# Nanobody mutations at the surface of a smelt caspase b-like protein

Target, caspase b-like isoform X2 from Osmeridae, possibly a single domain: MATFKLLKILEGLELKELKEFQWHLCQGADSFEAIPRGRMERLDRQDTVDLMVRKWPENAKAVTLEILRKMDQNGLAERLVVQSRA

Starting nanobody: EVQLVESGGGLVQPGGSLRLSCAASGRTDNVSYIGWYRQAPGKGRELVAGIFVRYRDIGYADSVKGRFTISRDNAKNTLYLQMNSLRPEDTAVYYCAFKLPREYVSRGEKSQYWGQGTLVTVSS

Predicted structure:
Amino acid sequence: MATFKLLKILEGLELKELKEFQWHLCQGADSFEAIPRGRMERLDRQDTVDLMVRKWPENAKAVTLEILRKMDQNGLAERLVVQSRA
Amino acid sequence: EVQLVESGGGLVQPGGSLRLSCAASGRTDNVSYIGWYRQAPGKGRELVAGIFVRYRDIGYADSVKGRFTISRDNAKNTLYLQMNSLRPEDTAVYYCAFKLPREYVSRGEKSQYWGQGTLVTVSS
């Protein structure tokens, strides 16, 4: 499972950056369906990982990568890409 | 409410071993995440090891992988951290944490609980 890899990535975000990450989850994109804003209220990093993996068991890594790139978090994005190729 | 009490810390030489325990009581039958964290002086609290209960997924910080083992005794509501090949860099206060699923806690109720911590000192 990718749950701890995703958690370690989210641990690299400051609190404000975590909120921005969650905002992108609520906006959705062409590649993933938005998560209702009510489900995101007061979630911490562990909750956020659990929600993503439950919603996208196969695609949580891809969703995370897309959001990180939108946030210009290229260091964390590269770390996630390297972990996925190994 | 969840009450957590850590024990098993102490002074140990480099290369030694310790086993930390975290006794849990109260509302422990619907836990989503269980973990060990540590905090060295002047630093933030960092993840050491954890269990995502729904997925039975266990993970470790890279710095402890291969040396530390997290385990759980459900009958005793106790979480363990077996620490082998200890290094001076492992010196920290170690905390256990239990997290309830967010959807099962009321607004204003805590979803994550911490113990008081147990000190581990690795020194010659």

The site combined a hydrophobic patch (target Phe4, Leu7, Val53), an acidic stretch (Asp44, Asp47, Asp50) around Gln46, and the basic residues Lys8, Arg42 and Arg54. Numbering is sequential along each chain. All structures and binding effects here were computed, and none were measured. Each design was built on and compared with the template, the best sequence up to that point.

## 1. Y33W

The model suggested that Y33W left affinity about where it was. In CDR1, Tyr33 lay against target Leu7 and Gln46. The larger indole also reached Phe4, but binder Lys99 stopped packing against target Asp47. The template was unchanged.

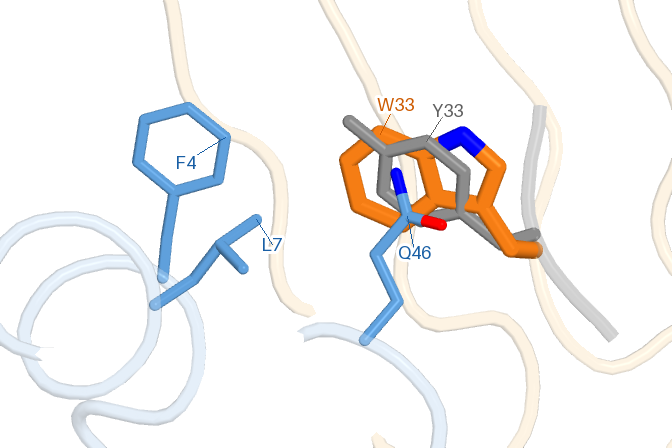
Y33W beside Phe4, Leu7 and Gln46, with the old side chain gray, the new one orange and target residues blue. Dashes in these pictures mark polar contacts in a single prediction; the discussion ignores those that don't recur across predictions.

## 2. G59E

With G59E, predicted binding deteriorated. Gly59 in CDR2 had grazed target Phe4, and the mutant could not be placed reliably. Any side chain here may crowd that ring, so the template kept glycine.

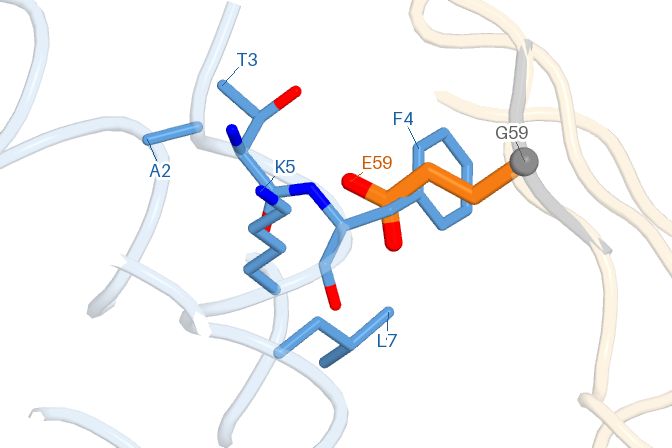
G59E overlaid on the template's pose, near target Thr3, Phe4 and Lys5.

## 3. R107K

In silico, the affinity of R107K was on par with the template's. Arg107 in CDR3 only brushed target Arg42, and lysine, also positive, made no lasting contact. Little was apparently at stake, and arginine stayed.

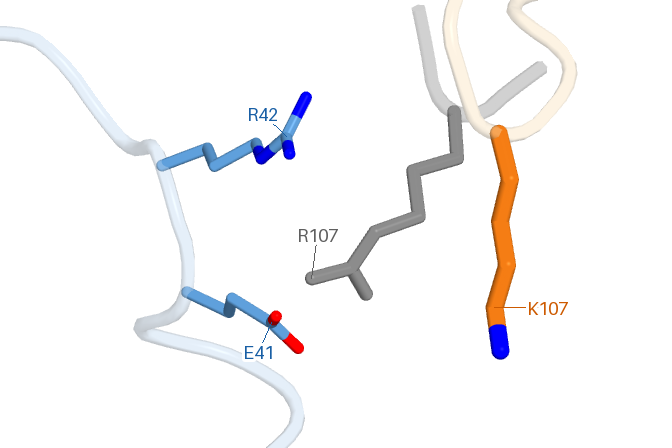
R107K near target Glu41 and Arg42.

## 4. Q112L

In the Q112L variant, predicted recognition of the target was greatly improved. Both side chains at this CDR3 position merely skimmed target Asp44 and Gln46. Framework Leu47 gained packing on target Lys8 and Glu11 while other contacts lapsed, leaving the size of the gain unexplained. This became the template.

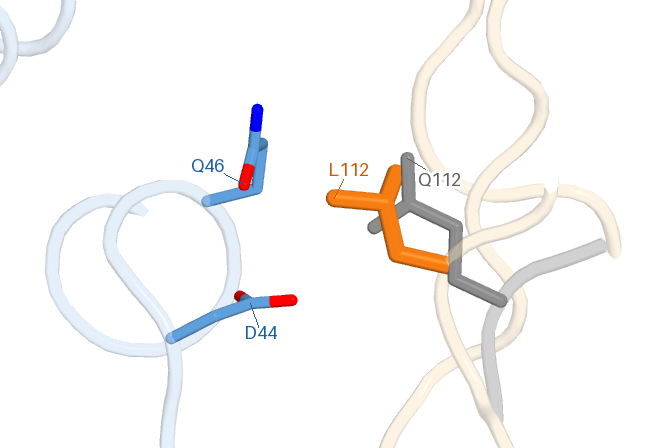
Q112L beside target Asp44 and Gln46.

## 5. Y33F/R54G

Y33F/R54G disfavored binding in the model. Phe33 preserved the packing on target Leu7 and Gln46. Gly54 removed a CDR2 charge close to the target's own Arg54, but made no stable contact. Hydrogen bonds shifted, and binder Asp62 lost its salt bridge to target Lys8. Neither mutation could be blamed individually, and both were dropped.

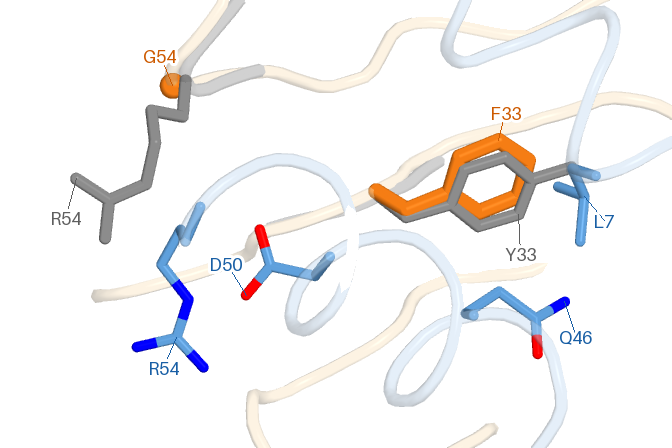
Y33F/R54G with target Leu7, Gln46, Asp50 and Arg54.

## 6. Y55I/K110P

The model put affinity higher with Y55I/K110P. In CDR2, Tyr55 had contacted target Met1, Thr3 and Val53 and hydrogen-bonded to Asp50. Ile55 instead packed against target Val53 and Arg54, while framework Tyr37 gained a hydrogen bond to target Glu11. CDR3 position 110 had no persistent contact either way. Compact hydrophobic packing or a stiffer loop could have helped, and the pair entered the template.

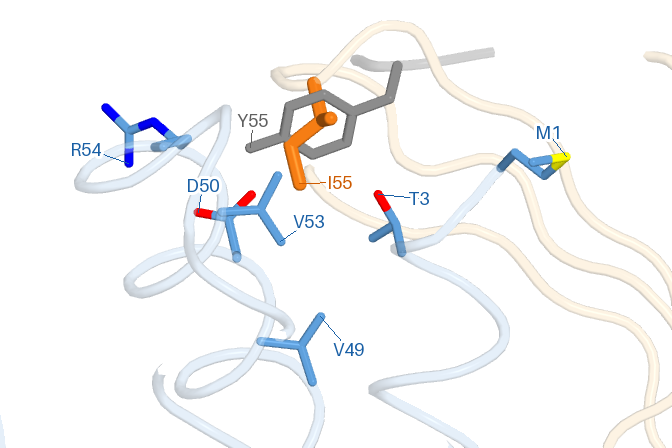
Y55I near target Thr3, Asp50, Val53 and Arg54.

## 7. F52H/D57M/G59Y/L112F

With F52H/D57M/G59Y/L112F, computed binding fell sharply, and no dependable pose emerged. In CDR2, Phe52 had covered target Thr3, Phe4 and Leu7, and Asp57 had hydrogen-bonded to target Met1 and Thr3. Leu112 had rested on target Gln46. A more polar ring at 52 and bulk at 59 were plausible causes, though inseparable from the rest. All were discarded.

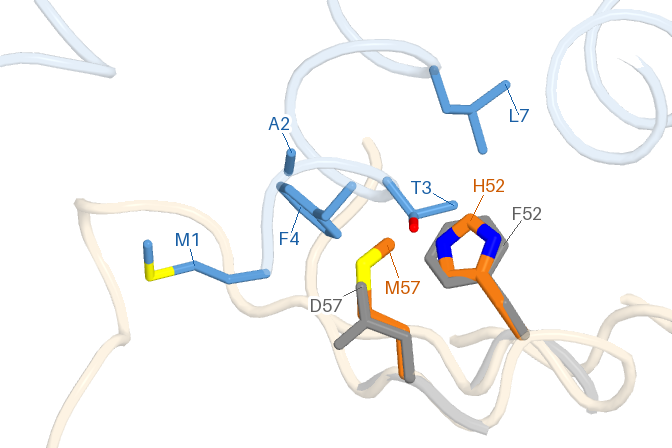
F52H and D57M overlaid on the template's pose, near target Met1, Thr3, Phe4 and Leu7.

## 8. R107D

The simulated affinity of R107D roughly matched the template's. Aspartate turned a like-charge contact with target Arg42 into a salt bridge, but such pairs may earn little when exposed to water. The template stood.

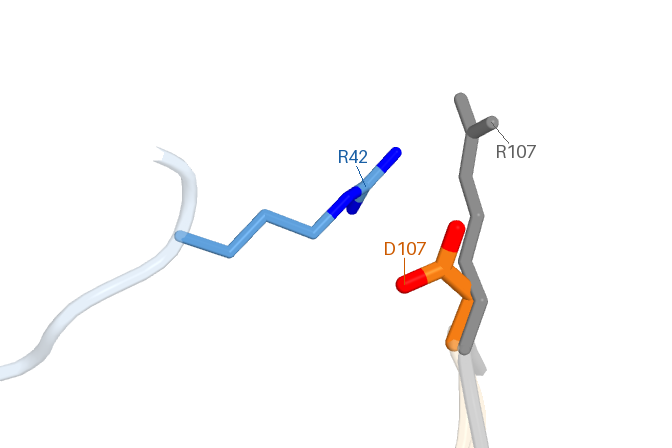
R107D beside target Arg42.

## 9. Y33N/K99H/R102V/R107E

For Y33N/K99H/R102V/R107E, modelled recognition was poorer. Asn33 hydrogen-bonded to target Gln46 but left Leu7. In CDR3, His99 replaced salt bridges to target Asp44 and Asp47 with a hydrogen bond to Asp44. Val102 retained packing on target Arg42 and Leu43, while Glu107 hardly reached Arg42. The lost bridges were a likely cost, and the set was dropped.

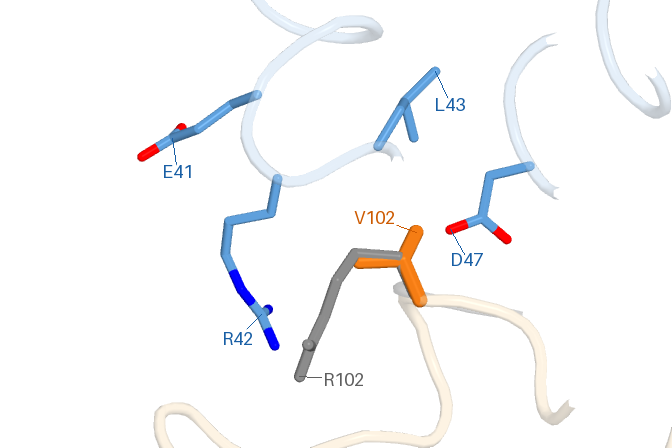
R102V near target Arg42, Leu43 and Asp47.

## 10. F52L/I55Y

F52L/I55Y was predicted to disfavor binding strongly. Leu52 held target Thr3 and Phe4 but no longer reached Leu7. Tyr55 regained its hydrogen bond to target Asp50 and gave up packing on target Arg54. Thinner coverage of the hydrophobic patch may have mattered, although the reversion could also have contributed. Neither was kept.

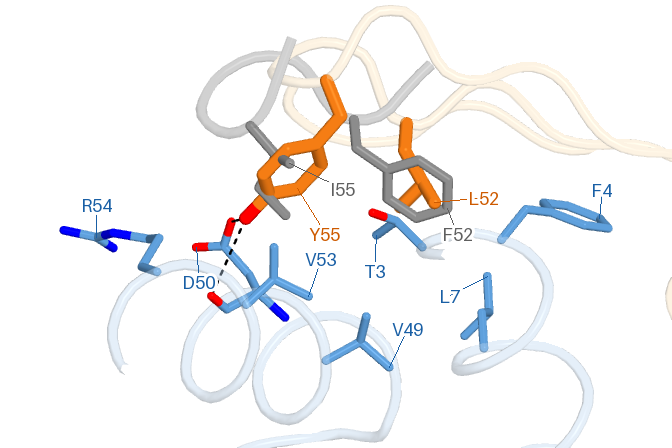
F52L/I55Y among target Phe4, Leu7, Asp50 and Val53.

## 11. G59V

The model suggested that G59V left affinity far lower, with no trustworthy pose. Uncharged valine fared badly, as glutamate had, pointing to a lack of room beside target Phe4. Glycine remained.

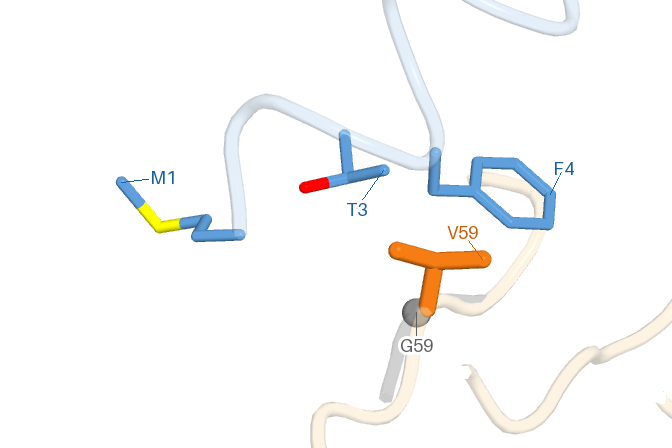
G59V overlaid on the template's pose, near target Met1, Thr3 and Phe4.

## 12. K99N

With K99N, expected binding deteriorated steeply. Asparagine hydrogen-bonded to target Gln46 and Asp47 but forfeited both salt bridges, and binder Tyr37 lost its bonds to target Glu11 and Gln46. A short, neutral amide seemed a poor partner for this acidic stretch, so lysine stayed.

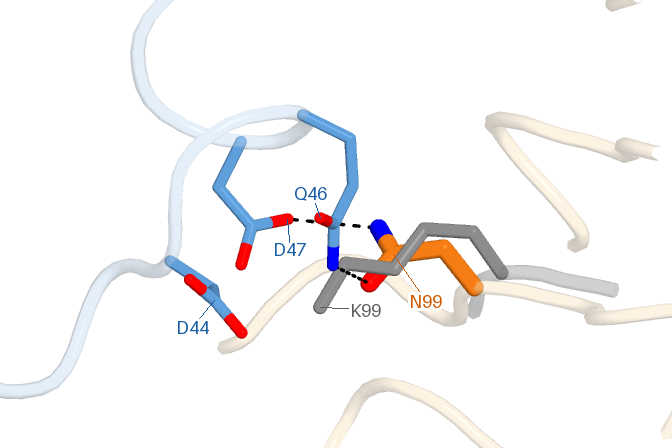
K99N with target Asp44, Gln46 and Asp47.

## 13. N30G/Y33M/G50A/R107D

In silico, N30G/Y33M/G50A/R107D improved affinity. Position 30 in CDR1 had no regular contact before or after, and Met33 kept target Gln46 while releasing Leu7. In CDR2, the Ala50 methyl packed on target Phe4, which glycine had only grazed. Asp107 again paired with target Arg42, and framework Glu46 gained a salt bridge to target Lys8. R107D alone had been neutral, suggesting that the others contributed. All four joined the template.

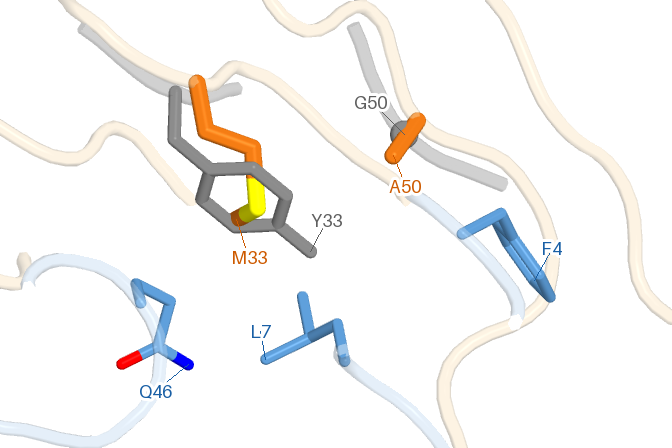
Y33M and G50A near target Phe4, Leu7 and Gln46.

## 14. M33H/K99R/R102E/S111N

In M33H/K99R/R102E/S111N, predicted recognition was much poorer, and the pose was uncertain. The mutations replaced Met33 on target Gln46, the bridging Lys99, and two CDR3 neighbors of target Asp47, Arg102 and Ser111. Glu102 may have been repelled there, or arginine may have fitted poorly at 99. The template was retained.

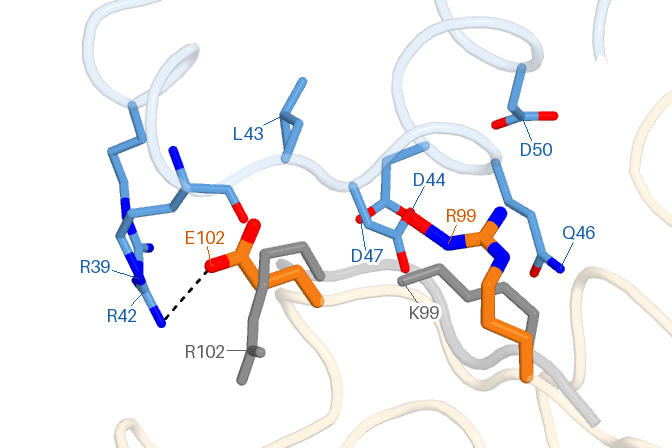
K99R and R102E near target Arg42, Asp44, Asp47 and Asp50.

## 15. G59M/R102K/S106Q/D107N

G59M/R102K/S106Q/D107N heavily disfavored modelled binding and gave no credible pose. Three mutations altered CDR3 residues near target Arg42, including the aspartate paired with it. Given the single substitutions at 59, crowding of target Phe4 by Met59 could have sufficed. None was adopted.

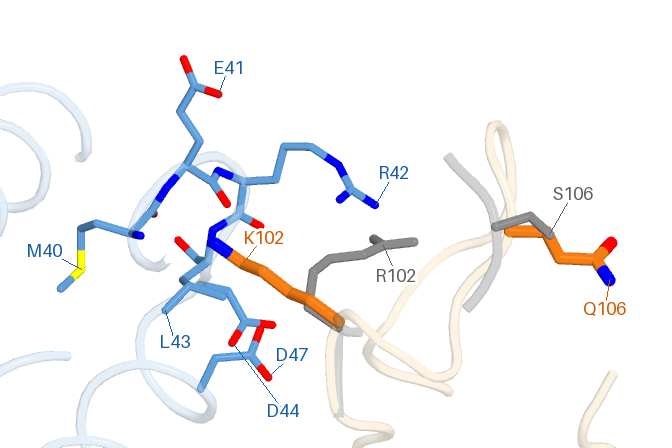
R102K and S106Q overlaid on the template's pose, near target Arg42, Leu43 and Asp47.

## 16. R54A/R102K

The model placed affinity far lower with R54A/R102K. Binder Arg54 had formed a salt bridge with target Asp50 and packed against target Arg54, and alanine did neither. Lys102 kept target Arg42 and Leu43 but lost the backbone hydrogen bond to Asp47. Either loss could have mattered, and both arginines stayed.

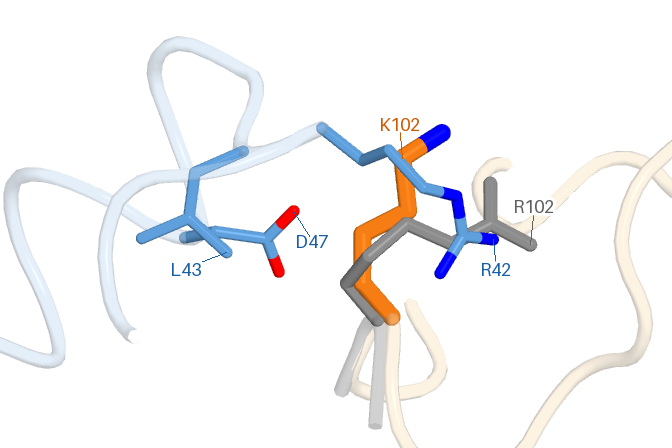
R102K beside target Arg42, Leu43 and Asp47.

## The resulting nanobody

Design 13 was the best overall, carrying N30G/Y33M/G50A/Y55I/R107D/K110P/Q112L. Its interface was modelled with confidence, and its predicted binding far exceeded that of the starting nanobody.

Final sequence: EVQLVESGGGLVQPGGSLRLSCAASGRTDGVSMIGWYRQAPGKGRELVAAIFVRIRDIGYADSVKGRFTISRDNAKNTLYLQMNSLRPEDTAVYYCAFKLPREYVSDGEPSLYWGQGTLVTVSS

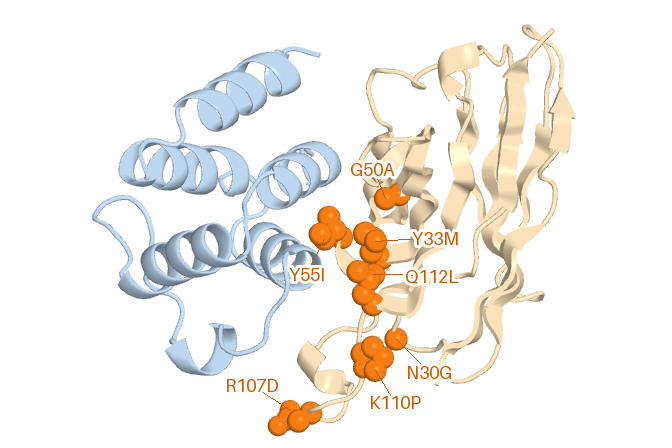
The final complex, with the target pale blue, the binder pale orange and side chains differing from the start as orange spheres.

## What the predictions favored

The predictions favored hydrophobic cover for target Phe4 and Leu7, supplied by binder Phe52 and Leu47, with small Ala50 against Phe4 and Ile55 on target Val53. The clearest preferences came from single mutations: glycine at 59, a positive lysine at 99 to bridge target Asp44 and Asp47, and leucine over glutamine at 112.

Binder Tyr37 hydrogen-bonded to target Glu11 and Gln46, and binder Asp57 to target Thr3. Binder Arg54 and Arg102 appeared worth keeping despite nearby positive charges, although neither was mutated alone. Position 33 accepted tyrosine, tryptophan or, alongside other mutations, methionine, while 107 tolerated either charge.

The changes to avoid were a side chain at 59, a neutral residue at 99 and, less certainly, a smaller or more polar replacement for Phe52.